Designing a minibinder for a DUF2141 protein from Persicobacter

The surface covered by the binder lay mostly on the target's beta strands, with loops at its margins. One binder strand paired with a target strand through backbone hydrogen bonds, while a binder helix lay against a neighbouring polar patch. The target was a DUF2141 domain-containing protein from Persicobacter, possibly a single domain of it, and the binder had 75 residues.

The target sequence: MRTLITLILLSFACAAQAQSSLVVNVKGLSGPEGKVLFALFSTEEGFPKEWDKAYKQGNLSFSDGACRIVFDDLPEGTYAMMVAHDENDNGKIDTNFIGMPKEAVGISNYPKMGKPDFQKAKFTMNGQDKKTIEITVEKIFG

The starting binder: DDDDDDSDLLPFQRINLKTGKTTYYYEDKDGNEYVFANKRAFEKMERIRRRRRASGAPPKYSFRELLAKVNKEFQ

Predicted starting complex, target first:
């Protein structure tokens, strides 16, 4: 009985594949304190600094240097994602006096940190994607 | 022989962009997902685990026992 139900559910899962899903694995968080801040941009507007223009933003806790964010029912389109380690839990990315982030940050499609560029950071979702990305946070030097 | 180590647990959020609902989980090394009643329960577990790591004390309760406690507290 239960095995047959599982097979039926797998058939319905094929139909449910029209639903896009994005899995974001965040790694490289050092030290035990603070939260991860995240912003998912759906256009270049506001990227990378104006997070109030992001499609979705939020925060979460982490453990052992890692956490995960899953977005279900993500509309088809182009996206770029940023994360930051808010070490003092003040809800902000602290910067030095020239506007460079003081805390560790990560960008989609950036296996090593560099100048934020939406064209490099972007990725596409279609109506059938289940996509997984990894974002490693690093402190910016300087 | 240390069966009480829960170091392979990964916290995550699932955000449904159609409904706006966020659900909070941990996942173990075998792929089992442990759901929290709400954000407050999840954050309480995070504080408990952080304190245990800072103290260096061996765990007295399994992750599942702690999960039941925090979910009951914040239901």
């Amino acid at each position: 009985m239960r095995t047959l139900i599982t097979l039926i559910l797998l058939s319905f899962a094929c139909a449910a594949q029209a639903q896009s899903s994005l899995v974001v694995n965040v790694k490289g968080l050092s030290g035990p304190e603070g939260k991860v801040l995240f912003a998912l941009f759906s256009t270049e507007e506001g990227f990378p600094k104006e997070w109030d223009k992001a499609y979705k933003q939020g925060n979460l806790s982490f453990s052992d240097g890692a956490c995960r964010i899953v977005f279900d029912d993500l509309p088809e389109g182009t996206y770029a994602m940023m994360v930051a380690h808010d070490e003092n839990d003040n809800g902000k990315i602290d910067t030095n006096f020239i506007g460079m982030p003081k805390e560790a940050v990560g960008i989609s499609n950036y296996p090593k940190m560099g100048k934020p560029d939406f064209q490099k950071a972007k990725f596409t979702m279609n109506g059938q994607d289940k996509k997984t990305i990894e974002i490693t946070v690093e402190k910016i030097f300087g | 022989d240390d069966d009480d180590d829960d170091s392979d647990l990964l916290p995550f959020q699932r955000i449904n962009l159609k409904t706006g609902k966020t659900t909070y989980y941990y996942e173990d090394k075998d792929g089992n997902e442990y759901v929290f009643a709400n954000k407050r329960a999840f954050e309480k577990m995070e504080r408990i685990r952080r304190r245990r790591r800072a103290s260096g004390a061996p765990p007295k309760y399994s992750f599942r026992e702690l999960l039941a406690k925090v979910n009951k507290e914040f239901q």

All the structures and verdicts here came from computed predictions of the interface, and no affinity was measured. Each step made one edit to the baseline, the best binder up to that point.

Step 1. We began on the binder's pairing strand with F12D, replacing a phenylalanine that packed against the target's Arg68 and Val70. In this variant, the predicted bond with the target was far weaker than in the baseline. Aspartate formed a salt bridge with Arg68 but no longer reached Val70. Presumably an exposed ion pair could not make up for losing a broad aromatic face.

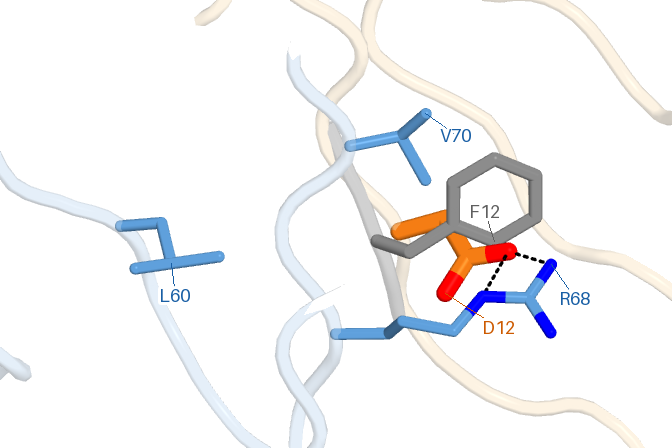
F12D is shown near the target's Leu60, Arg68 and Val70, with the old side chain gray, the new one orange and target residues blue. Only one of the repeated predictions is pictured each time, with dashes for its possible hydrogen bonds; the description keeps to bonds found in a majority of the models.

Step 2. On the binder's helix, E43D shortened a glutamate that formed a salt bridge with the target's Lys35. For predicted binding, the edit was beneficial. Aspartate kept the bridge and also packed against Lys35, while the binder's Phe42 gained contact with the target's Ser61 and its Arg50 bonded to the backbone of the target's Phe62. The shorter acid may have let the helix settle closer. E43D became part of the baseline.

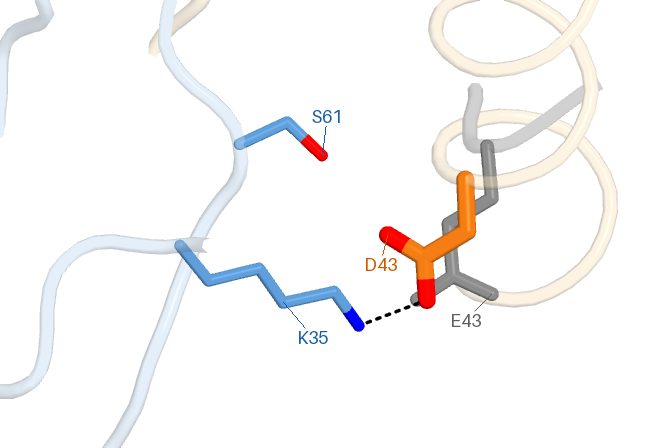
E43D is shown with the target's Lys35 and Ser61.

Step 3. Back on the strand, L10F enlarged a leucine that rested on the target's Ala66, Cys67 and Arg68. Computed binding strength seemed far lower than for the baseline. The ring touched the same three residues, but the binder's Pro11 and Phe42 lost the target's Ser61, and its Arg49 lost a hydrogen bond to the target's Ser63. The extra bulk probably displaced its neighbours.

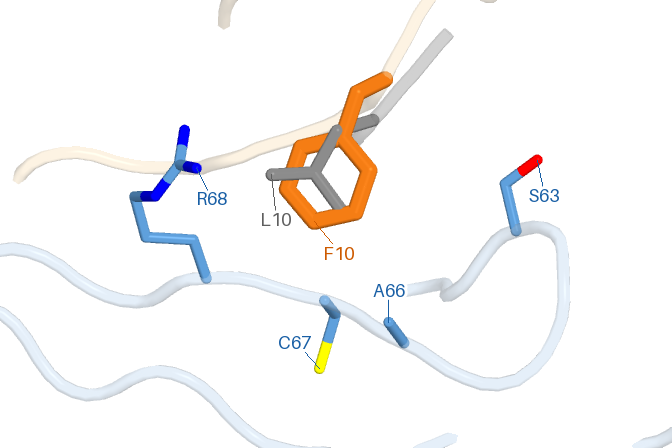
L10F is shown with the target's Ser63, Ala66, Cys67 and Arg68.

Step 4. L10V trimmed that same leucine, which lay across the target's Ala66 to Arg68. It yielded a binder predicted to grip far less firmly than the baseline. Valine only grazed Arg68, and the binder's Pro11 packing and Asp43 salt bridge also suffered. Together with phenylalanine, this suggested a site that needed leucine's reach without additional bulk.

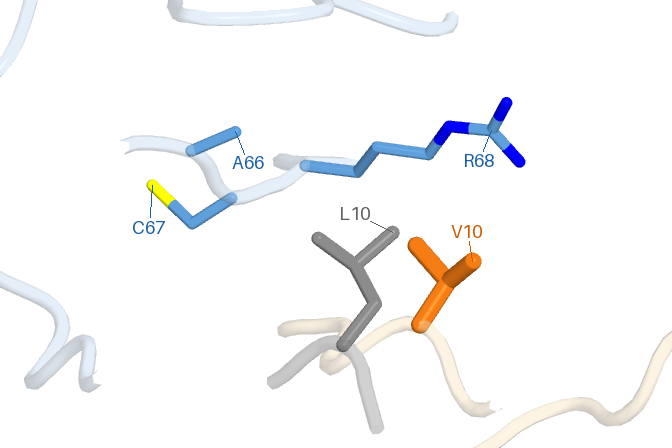
L10V is shown with the target's Ala66, Cys67 and Arg68.

Step 5. F42W enlarged a ring on the binder's helix that lay against the target's Leu60 and Ser61. There was reason to expect that it made binding weaker. Tryptophan kept both contacts, but others vanished, including the hydrogen bond from the binder's Lys39 to the target's Asn59. The larger ring may have shifted the helix without gaining any new partner.

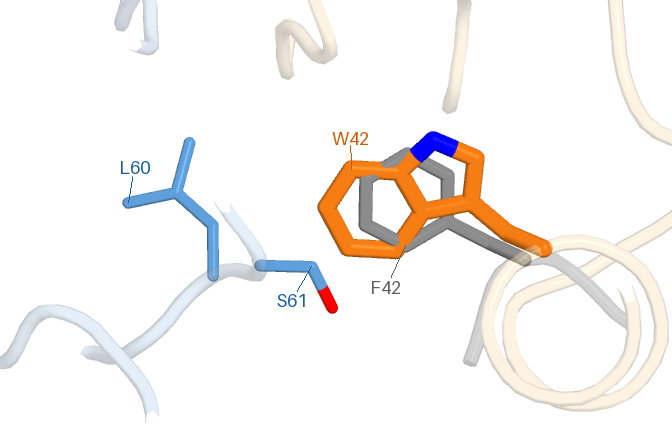
F42W is shown with the target's Leu60 and Ser61.

Step 6. I15Y replaced a strand isoleucine that packed against the target's Phe38, Lys56 and Phe71, and whose backbone bonded to Val70 and Asp72. In this variant, the modelled bond with the target was much weaker. Tyrosine preserved the backbone pairing and exchanged Lys56 for Ile69, but the binder's Gln13 and Asn16 each lost a contact. A long ring with a polar tip probably fitted poorly in this largely hydrophobic site.

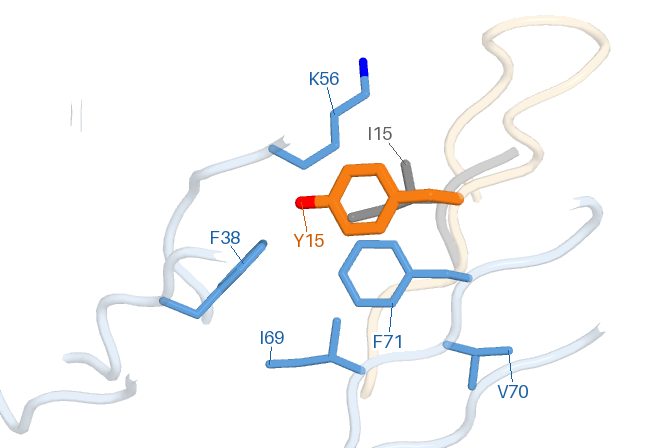
I15Y is shown with the target's Phe38, Lys56, Ile69, Val70 and Phe71.

Step 7. R50H changed a helix arginine that hydrogen-bonded to the target's backbone at Pro32, Gly34 and Phe62 and packed against Pro32 and Glu33. For predicted binding, it was detrimental. Histidine merely brushed Glu33, and was likely too short to reach the backbone groups that arginine had engaged.

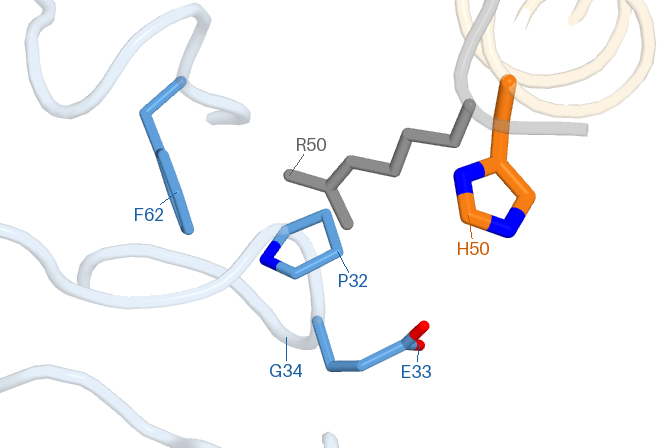
R50H is shown with the target's Pro32, Glu33, Gly34 and Phe62.

Step 8. In the loop following the binder's strand, L17K replaced a leucine nestled among the target's Tyr55, Lys56, Phe71 and Leu74, with its backbone bonded to Asp72. Predicted binding strength seemed far lower than for the baseline. No reliable bound arrangement emerged, so we had no new contacts to inspect. Plausibly, a charged tip was unwelcome among hydrophobic groups and beside another lysine.

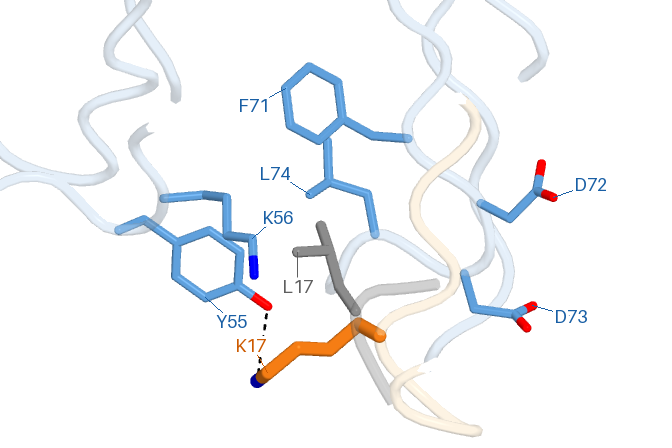
L17K is shown with the target's Tyr55, Lys56, Phe71, Asp72 and Leu74.

Step 9. One position earlier, N16Y replaced an asparagine that hydrogen-bonded to the target's Asp73. It yielded a binder expected to grip less firmly. Tyrosine lay against Asp72 instead, and the binder's Leu17 lost contact with the target's Lys56. This acidic edge apparently suited a compact hydrogen-bonding group better than a large ring.

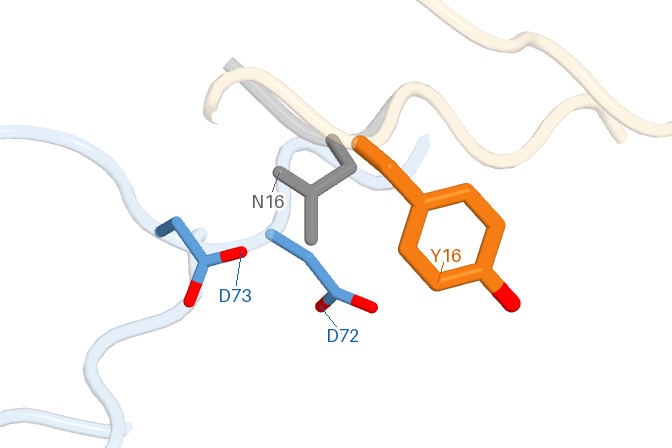
N16Y is shown with the target's Asp72 and Asp73.

Step 10. K39D reversed the charge of a helix lysine that packed against and hydrogen-bonded to the target's Asn59, while sitting near the like-charged Lys35. There was reason to expect weaker binding. Aspartate found no lasting partner on the target, and the binder's Gln13 and Arg50 lost contacts too. The link to Asn59 may have been worth more than relief from repulsion.

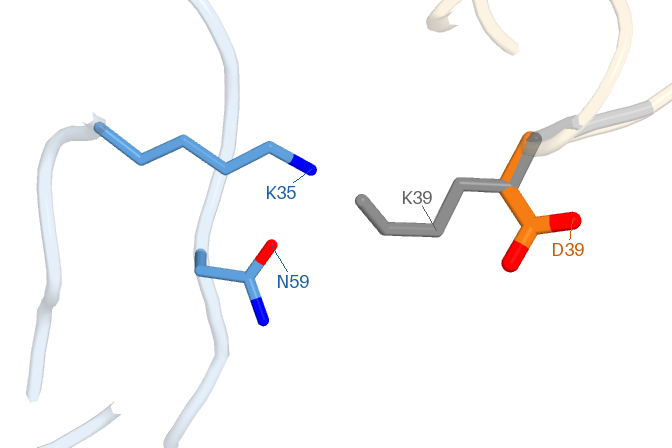
K39D is shown with the target's Lys35 and Asn59.

Step 11. R14N replaced a strand arginine that lay across the target's Val70 and Asp72 and formed a salt bridge with the latter. In this variant, the computed bond with the target was weaker. Asparagine still touched Val70 and hydrogen-bonded to Asp72, but a short, neutral amide probably offered that acid less than a long, positive side chain had.

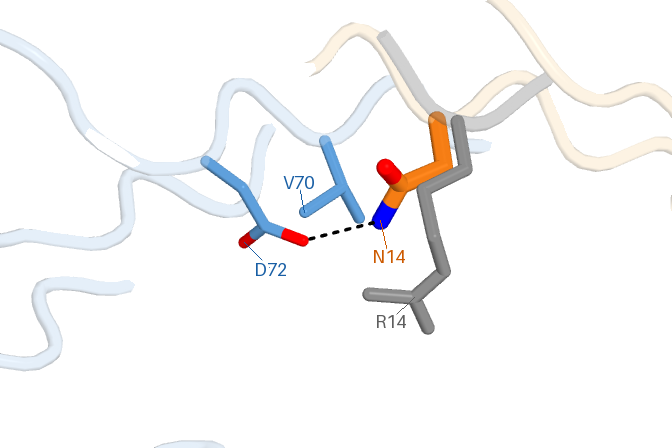
R14N is shown with the target's Val70 and Asp72.

Step 12. K39E put glutamate in place of the binder lysine that bonded to the target's Asn59 near Lys35. For predicted binding, this was severely detrimental. Like aspartate, glutamate held no consistent target contact, which again pointed to the value of the Asn59 link. The contacts did not explain why the longer acid cost more.

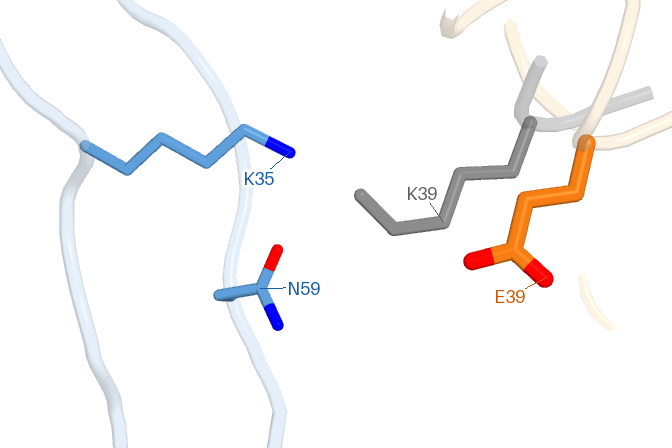
K39E is shown with the target's Lys35 and Asn59.

Step 13. I15L moved the branch point of the binder isoleucine that touched the target's Phe38, Lys56 and Phe71. Modelled binding strength seemed about level with the baseline. Leucine gave up Lys56 but kept both phenylalanines and the backbone pairing. Unlike tyrosine, an aliphatic group of the same size apparently fitted well enough. The baseline retained isoleucine.

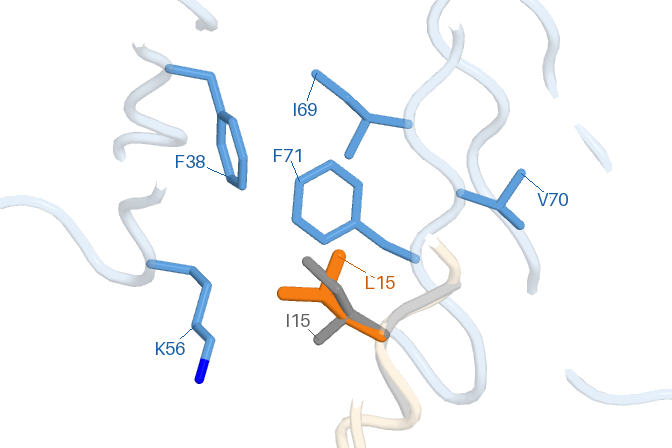
I15L is shown with the target's Phe38, Lys56, Ile69, Val70 and Phe71.

Step 14. L17W placed tryptophan where the binder's leucine met the target's Tyr55, Lys56, Phe71 and Leu74. It yielded a binder predicted to grip much less firmly. As with lysine, the complex could not be modelled with confidence. Hydrophobicity alone was apparently insufficient, and the pocket probably also limited size.

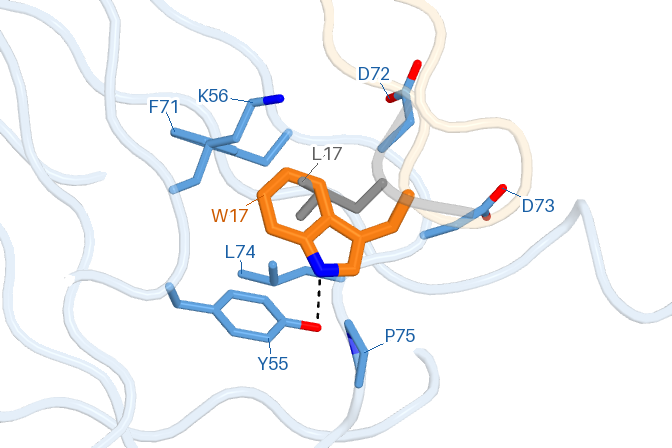
L17W is shown with the target's Tyr55, Lys56, Phe71, Asp72 and Leu74.

Step 15. F12K replaced the binder phenylalanine that, in the current baseline, packed against the target's Arg68 alone. There was reason to expect far weaker binding. Lysine still touched Arg68 but brought two positive charges together. Since aspartate had also fared badly, repulsion was probably only part of the story, with loss of the ring the common factor.

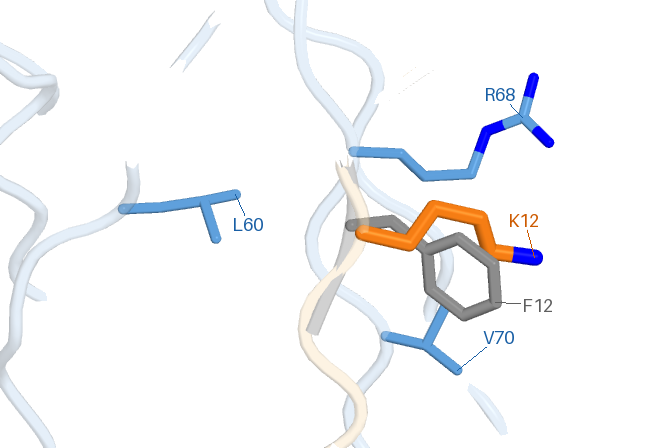
F12K is shown with the target's Leu60, Arg68 and Val70.

Step 16. R50L substituted leucine for the binder arginine that touched the target's Glu33 and bonded to the backbone of Pro32, Gly34 and Phe62. In this variant, the predicted bond with the target was weaker. Leucine made only glancing contact with Pro32. Its shorter side chain could donate no hydrogen bonds, which likely accounted for the loss.

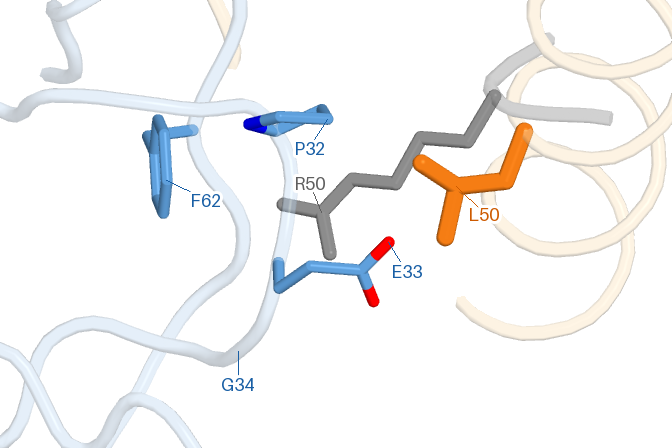
R50L is shown with the target's Pro32, Glu33, Gly34 and Phe62.

Step 17. R50D put an acid in place of that same arginine, with its three backbone partners and its contact with the target's Glu33. For computed binding, the edit was detrimental. Aspartate made no persistent target contact, and the binder's Lys39 lost its bond to the target's Asn59. New hydrogen bonds elsewhere did not compensate. All three replacements suggested that this position benefited from a long, positive donor.

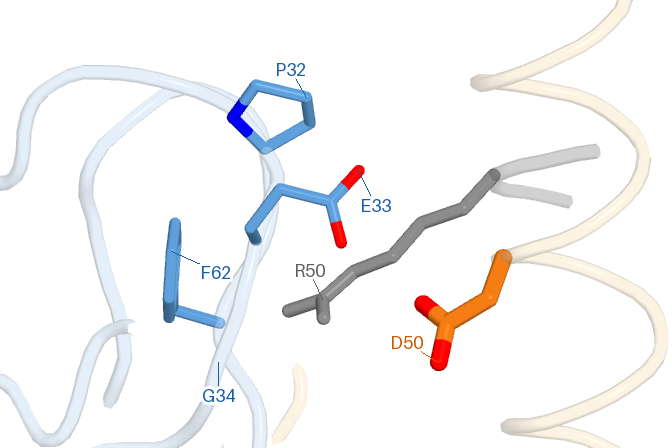
R50D is shown with the target's Pro32, Glu33, Gly34 and Phe62.

Step 18. E46R reversed the charge of a helix glutamate that packed against the target's Ser61 and Ser63. Predicted binding strength seemed higher than for the baseline. Arginine kept Ser61, reached Glu33 and Gly34, and formed salt bridges with the target's Glu33 and Asp89. Those bridges probably outweighed both its closeness to the target's Lys35 and the backbone bonds that the binder's Arg50 gave up. E46R was carried forward.

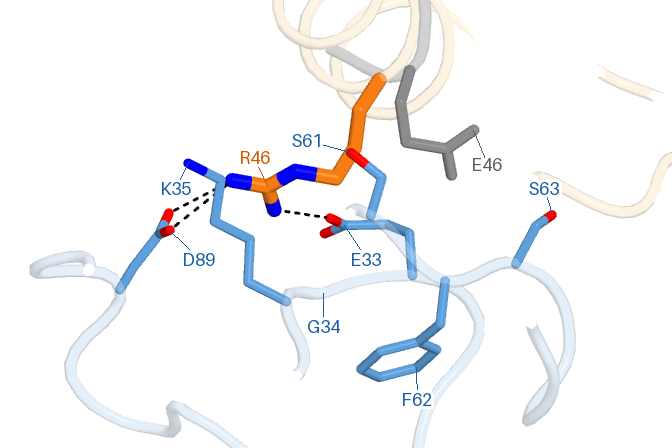
E46R is shown with the target's Glu33, Gly34, Lys35, Ser61 and Asp89.

The best design overall thus combined E43D and E46R. Its interface was modelled with confidence, and it was predicted to bind far better than the starting binder.

The final binder: DDDDDDSDLLPFQRINLKTGKTTYYYEDKDGNEYVFANKRAFDKMRRIRRRRRASGAPPKYSFRELLAKVNKEFQ

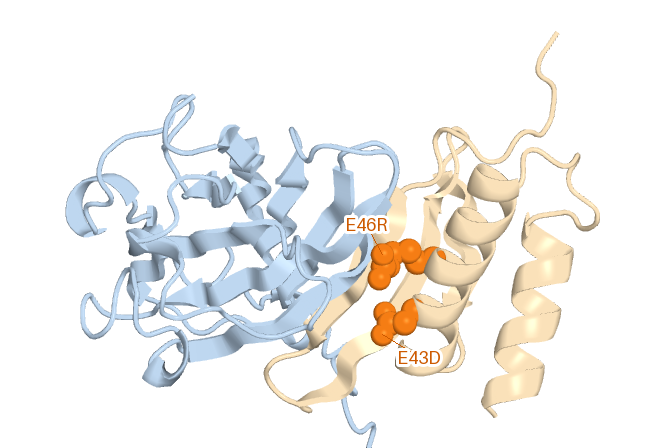
The final complex is shown with the target in pale blue, the binder in pale orange and the side chains that differ from the start as orange spheres.

So what did this target want? The predictions favored a binder strand paired with the target's backbone at Arg68, Val70 and Asp72, carrying well-fitted hydrophobic side chains: leucine at binder positions 10 and 17, phenylalanine at 12, and isoleucine or leucine at 15. Along the target's acidic edge, they favored the binder's Arg14 facing Asp72 and its Asn16 facing Asp73.

On the binder's helix, they favored Lys39 for the target's Asn59, Phe42 against Leu60 and Ser61, a short acid at 43 for Lys35, and arginine at 46 for Glu33 and Asp89. Arginine was also preferred at binder position 50, although that was tested only before E46R altered its contacts.

The predictions argued against bulkier aromatic side chains at binder positions 10, 15, 16, 17 and 42, shorter side chains at 10, 14 and 50, charge at 12 or 17, and acids at 39.